# Side-chain requirements of a nanobody directed at RsfS

The target is the ribosomal silencing factor RsfS from the Bacteroidota/Chlorobiota group. Its binding site combines a largely hydrophobic strand surface, a helical patch and several loops, including the N-terminal segment.

Target sequence: MTNINQPAKQQFEHAFSGDSPDSKQIVELVTEALASKKGKDITVLDVSELTTLTDYFVVCHGTSDVQIKALADAVEEDLREKSGERVWKKEGLQGRAWVILDFVNIVVHIMSKEKREYYGIERMWNDAKVTHIAEEETE

Starting nanobody (VHH) sequence: QLQLVESGGGLVQAGGSLRLSCTASGSTVGMGWFRQGPGKEREFVAYIPWPGILTYYADSVKGRFTISRDNAKNTLYLQMNSLKSEDTAVYYCAAEDKARPKYFVWGKGTRVTVSS

Numbering is sequential along each chain and follows no antibody scheme. Each design is compared with the parent sequence, the best binder up to that point. All structures and outcomes are computed predictions, untested by experiment.

## 1. K102R + F104K

Binder Lys102 hydrogen-bonds to the backbone of target Ser48 and lies against Glu49, Thr51 and Thr52, while binder Phe104 touches target Phe12 and Thr52. The predicted effect is unfavorable for binding. No reliable pose emerges, but replacing an aromatic ring with a charged side chain may cost hydrophobic contact.

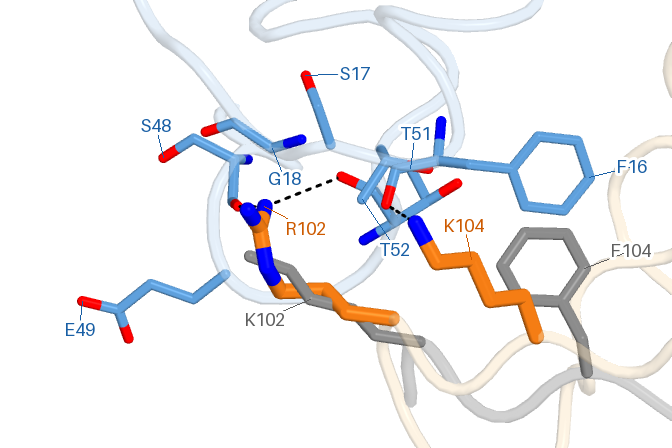
K102R + F104K, with old side chains gray, new ones orange and target residues blue, including Ser48, Glu49, Thr51 and Thr52. The close-ups each come from a single predicted structure, whose polar contacts are dashed; the text goes by what most predictions agree on, which may be fewer bonds.

## 2. I53T + P101L

Binder Ile53 sits among target Glu91, Leu93, Trp98 and Ile100, and binder Pro101 meets target Leu50. What these edits do to predicted binding is weaken it greatly. The binder cannot be placed with confidence; threonine may be too small and polar for this mostly nonpolar patch.

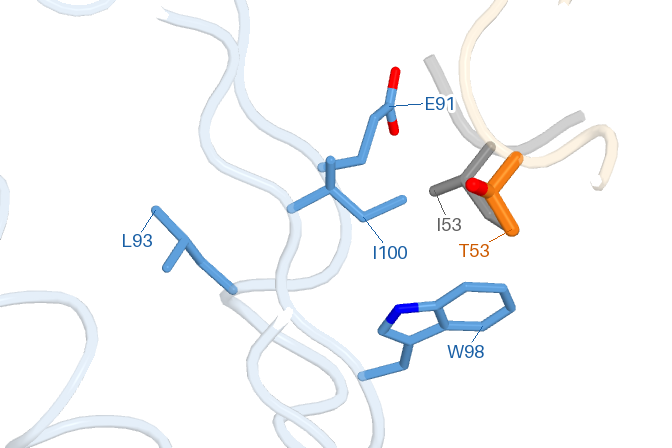
I53T with target Glu91, Leu93, Trp98 and Ile100.

## 3. Y47L + P101D + K102N

Binder Tyr47 contacts target Phe12, Ala15, Phe16 and Leu53, while binder Pro101 and Lys102 line the target's Ser48–Thr52 loop. The edited sequence is predicted to bind far more loosely. Its geometry is uncertain, but lost aromatic packing and a new negative charge near target Glu49 are plausible causes.

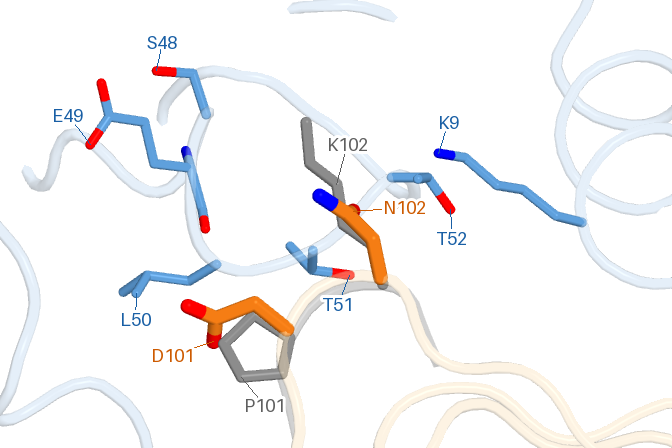
P101D + K102N beside the target's Ser48–Thr52 loop.

## 4. V29W + W50A + P101Y

Binder Val29 touches target Leu53 and Trp125, binder Trp50 covers target Ile121 and Met124, and the proline adjoins target Leu50. The combination sharply weakens modelled binding and yields no dependable pose. The new rings may crowd the interface, while alanine gives up most of the tryptophan's surface.

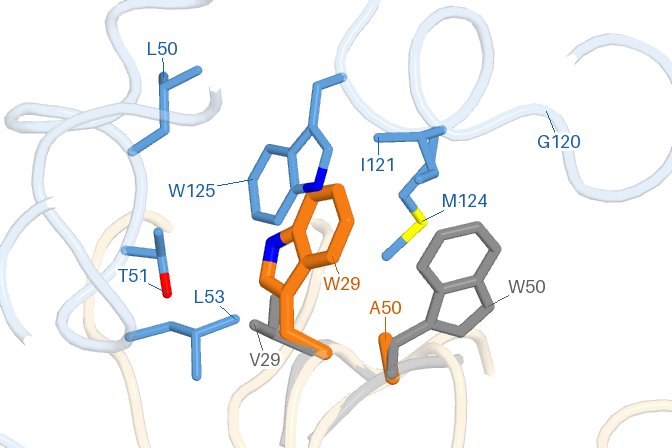
V29W + W50A, overlaid on the parent pose, with target Leu53, Ile121, Met124 and Trp125.

## 5. P49L + A99V + R100L

Binder Pro49 rests on target Leu53, whereas binder Ala99 and Arg100 make no persistent target contact. Against the parent sequence, this variant ranks far lower for predicted binding. With no trustworthy pose, crowding by the new Leu49 and a change in binder loop shape both remain possible.

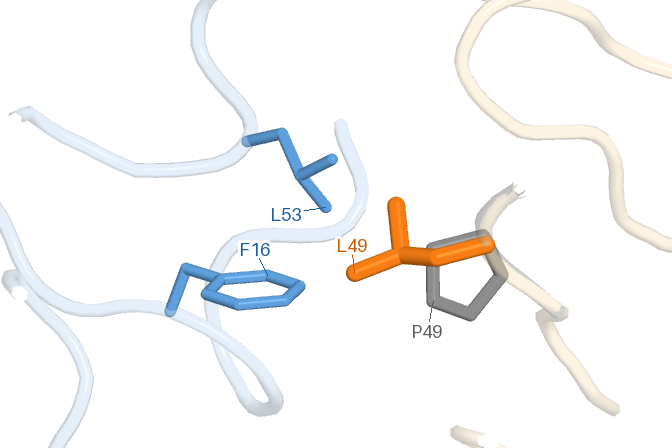
P49L, overlaid on the parent pose, with target Phe16 and Leu53.

## 6. P49T + W50F

Binder Pro49 contacts target Leu53, and its neighbor Trp50 reaches the target's helical Ile121 and Met124. The edited binder is predicted to perform about like the parent sequence, which is retained. Threonine preserves the Leu53 contact, and phenylalanine keeps Met124 but loses Ile121, suggesting that a smaller ring can suffice in this setting.

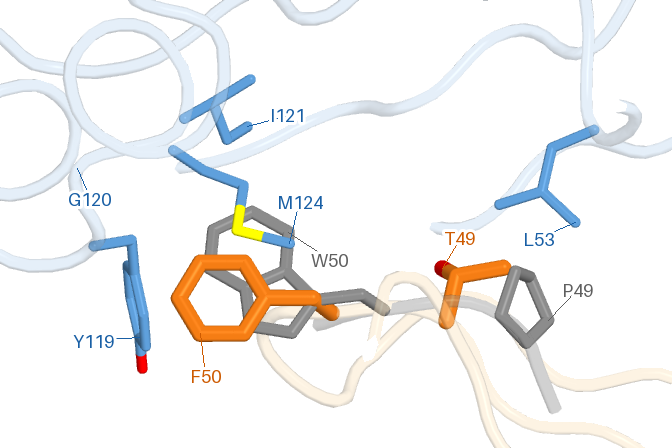
P49T + W50F with target Leu53, Ile121 and Met124.

## 7. P49S + P101R + F104Y

Binder Pro49 and Pro101 touch target Leu53 and Leu50 respectively, and binder Phe104 meets target Phe12 and Thr52. The computed effect is strongly unfavorable for binding. The new contacts cannot be assigned, but each edit adds polarity near a hydrophobic target residue, which may impair packing.

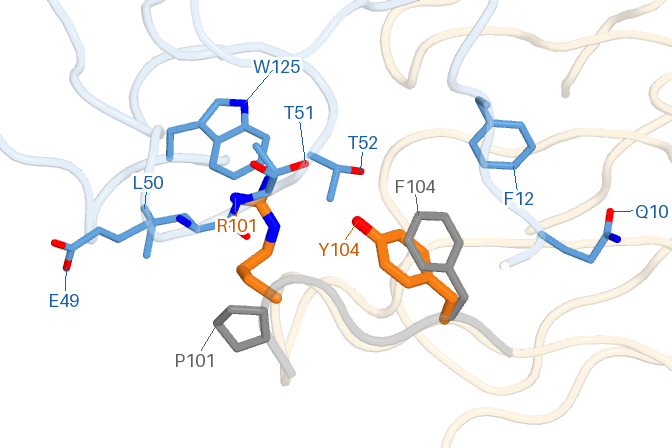
P101R + F104Y, overlaid on the parent pose, with target Phe12, Leu50 and Thr52.

## 8. P51F + I53W + L54R

These binder residues face the target's strands: the proline touches target Trp98, the isoleucine Glu91, Leu93, Trp98 and Ile100, and the leucine Lys89, Glu91, Ile100 and Asp102. What the edits do to predicted binding is strengthen it, and all three enter the parent sequence.

Binder Phe51 keeps target Trp98 and adds Tyr119 and Ile121, while binder Trp53 settles against target Phe57, Ile100 and Val107. Binder Arg54 forms a salt bridge with target Asp102, lies against Trp88 and hydrogen-bonds to the backbones of Leu53 and Val104. Fuller hydrophobic packing and charge pairing probably outweigh the hydrogen bonds lost from binder Thr55 and Tyr56 to target Lys89 and Asp102, although no single edit can be credited.

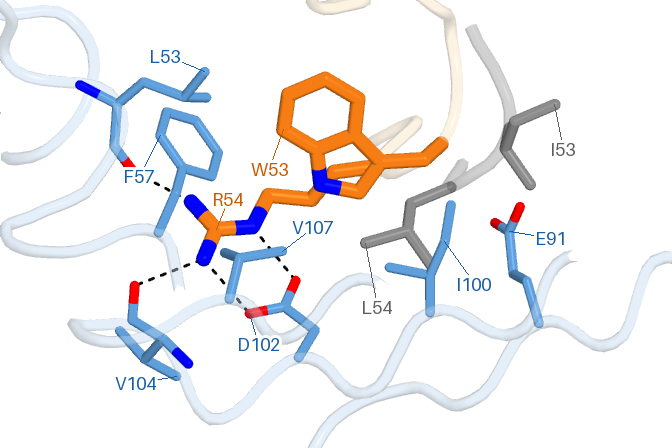
I53W + L54R with target Phe57, Ile100, Asp102, Val104 and Val107.

## 9. V29I + G30A + W50F

Binder Val29 now touches target Thr51, Leu53 and Trp125; binder Gly30 has no stable partner, and Trp50 meets target Met124 and Trp125. The edited sequence is expected to bind about as tightly as the parent and is not adopted. Isoleucine trades target Leu53 for Met124, phenylalanine keeps only Met124, and alanine makes no lasting contact. New contacts from binder Phe44 and Thr55 to target Gln11 and Lys89 may balance the losses.

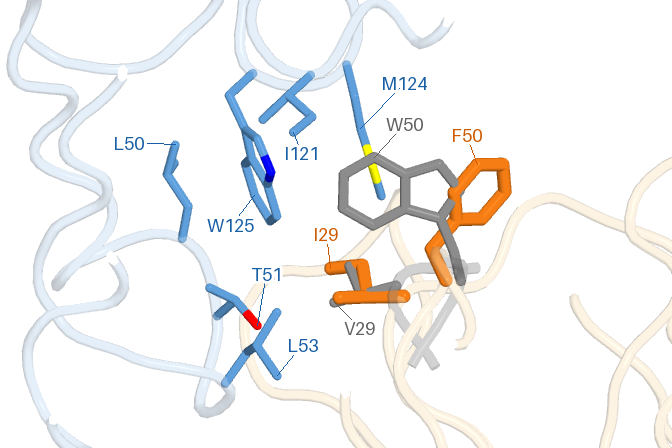
V29I + W50F with target Thr51, Leu53, Met124 and Trp125.

## 10. V29I + W50F

The same valine and tryptophan, both touching target Trp125, are replaced, while binder Gly30 stays. This pair weakens predicted binding. Isoleucine retains the valine's partners, phenylalanine again loses target Trp125, and binder Phe44 gains target Gln11. Comparison with design 9 suggests that binder Ala30 offsets a penalty, perhaps through backbone conformation, since it has no steady target contact there.

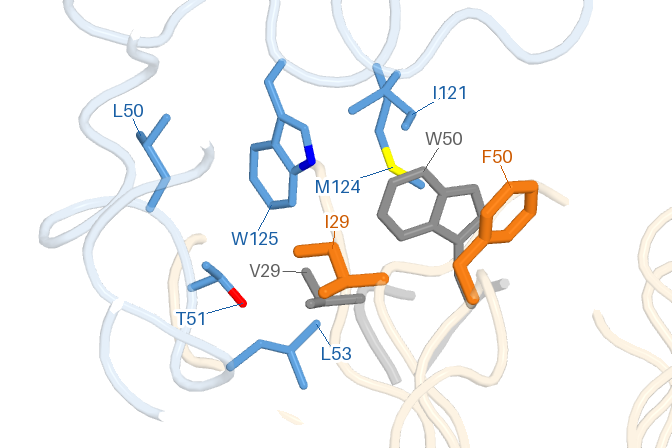
V29I + W50F near target Thr51, Leu53, Met124 and Trp125.

## 11. V29Y + F51V + F104T

Binder Val29 adjoins target Thr51, Leu53 and Trp125; binder Phe51 spans target Trp98, Tyr119 and Ile121; and binder Phe104 now touches target Ala8. Benchmarked against the parent sequence, the variant ranks far lower for computed binding, with no credible pose. As in design 4, an aromatic residue at binder position 29 may be too bulky, though the accompanying edits confound both cases.

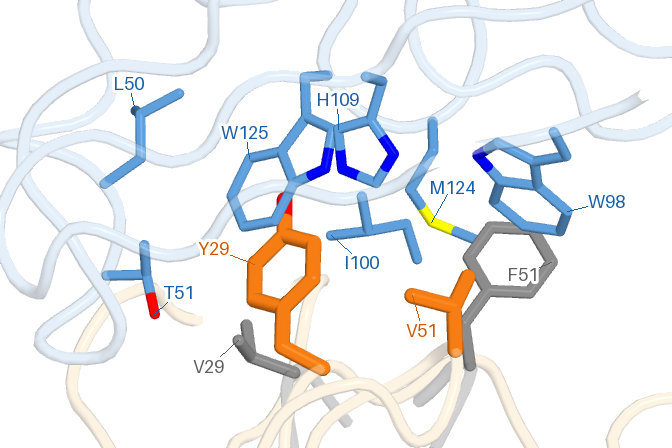
V29Y + F51V with target Thr51, Trp98, Met124 and Trp125.

## 12. W53F + E96D

Binder Trp53 contacts target Phe57, Ile100 and Val107, and binder Glu96 hydrogen-bonds to target Thr51 and Thr52. The binder is predicted to underperform the parent sequence by a wide margin, and its placement is unresolved. Both edits conserve chemistry but shorten the side chain, so reach may matter at either position.

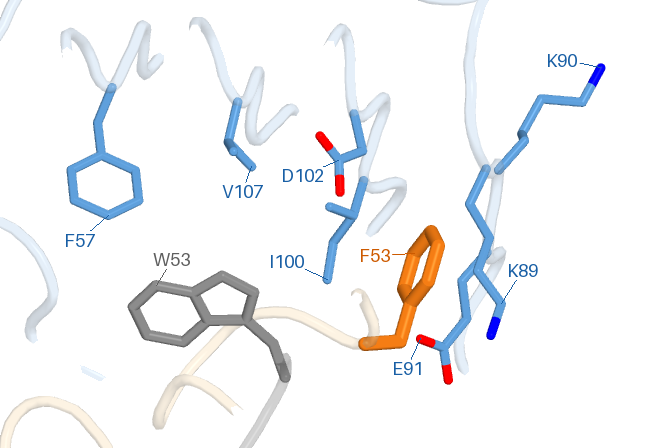
W53F with target Phe57, Ile100 and Val107.

## 13. T28I + K102N

Binder Thr28 only grazes target Met124, whereas binder Lys102 runs along the target's Ser48–Thr52 loop. The predicted effect is highly unfavorable for binding. No reliable structure shows why, but asparagine probably lacks the reach to reproduce the lysine's packing and its hydrogen bond to the target backbone.

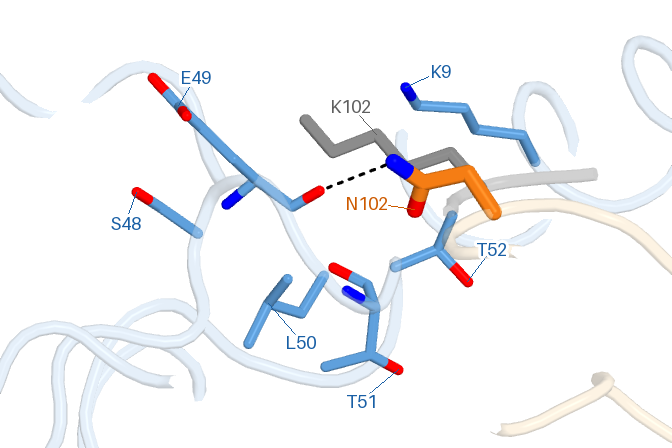
K102N with target Ser48, Glu49, Thr51 and Thr52.

## 14. G30A + P49T

Binder Gly30 lacks a steady contact, and binder Pro49 rests on target Leu53. What this pair does to modelled binding is strengthen it, and both edits are carried forward. Alanine and threonine now both touch target Leu53, probably enclosing it more snugly. A contribution from alanine would agree with designs 9 and 10, although it is not isolated here.

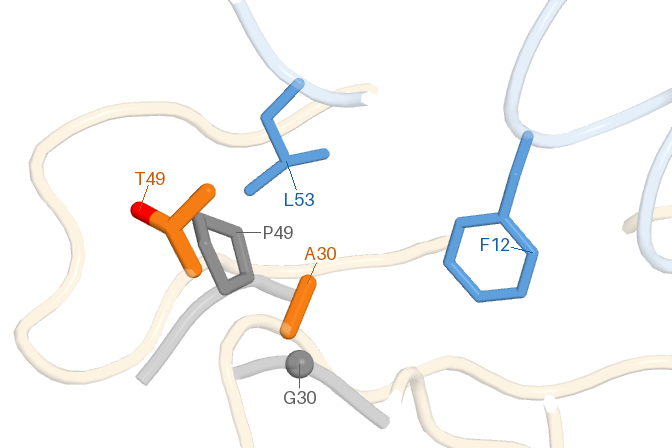
G30A + P49T with target Phe12 and Leu53.

## 15. T28Y + F51G

Binder Thr28 brushes target Met124, while binder Phe51 lies against target Trp98, Tyr119 and Ile121. The edited sequence is predicted to bind more tightly, and both edits are kept. Tyrosine only skims target Met124, and glycine scarcely reaches Trp98. Elsewhere, binder Val29 gains target Met124, binder Tyr47 gains target Leu53, and binder Trp50 loses target Ile121. These contacts do not readily explain the improvement; glycine may let the binder loop settle differently.

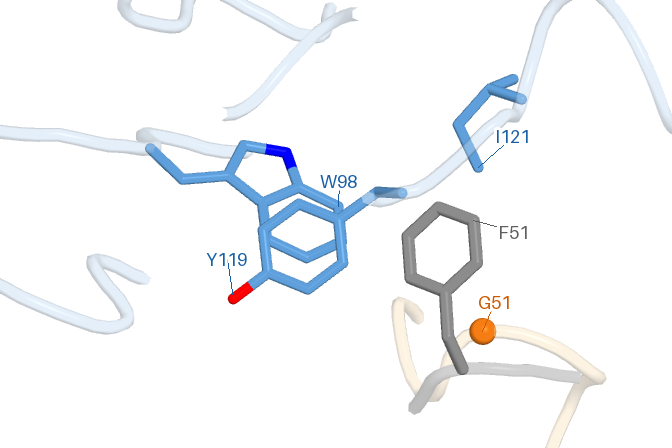
F51G with target Trp98, Tyr119 and Ile121.

## The resulting binder and the target's preferences

Design 15 is the best overall, with a confidently modelled interface and far better predicted binding than the start. It carries T28Y + G30A + P49T + P51G + I53W + L54R.

Final sequence: QLQLVESGGGLVQAGGSLRLSCTASGSYVAMGWFRQGPGKEREFVAYITWGGWRTYYADSVKGRFTISRDNAKNTLYLQMNSLKSEDTAVYYCAAEDKARPKYFVWGKGTRVTVSS

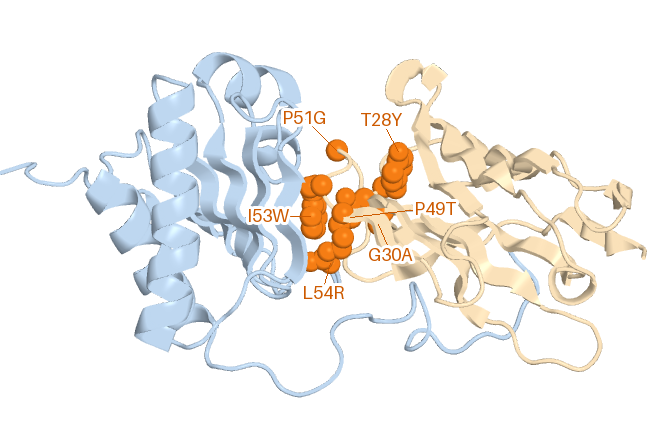
The final complex, with the target pale blue, the binder pale orange and side chains that differ from the start as orange spheres.

Because every design combines edits, preferences at single positions remain inferences. On the target's strands, the predictions favor a large aromatic at binder position 53 against target Phe57, Ile100 and Val107, together with binder Arg54 paired to target Asp102. Around target Leu53 they favor compact binder residues: Val29, Ala30 and Thr49. An aromatic at binder position 50, preferably tryptophan, covers target Met124, while position 51 needs no large side chain.

The predictions also favor retaining the binder's long, polar Glu96 and Lys102, along with Pro101, against the target's Ser48–Thr52 loop, and its aromatic Tyr47 and Phe104 against target Phe12. Binder Lys98 forms a salt bridge with target Asp127 but is never varied. In the binder, the changes to avoid appear to be aromatic bulk at position 29, shorter side chains at 53, 96 and 102, replacement of Pro101, and added polarity at 104.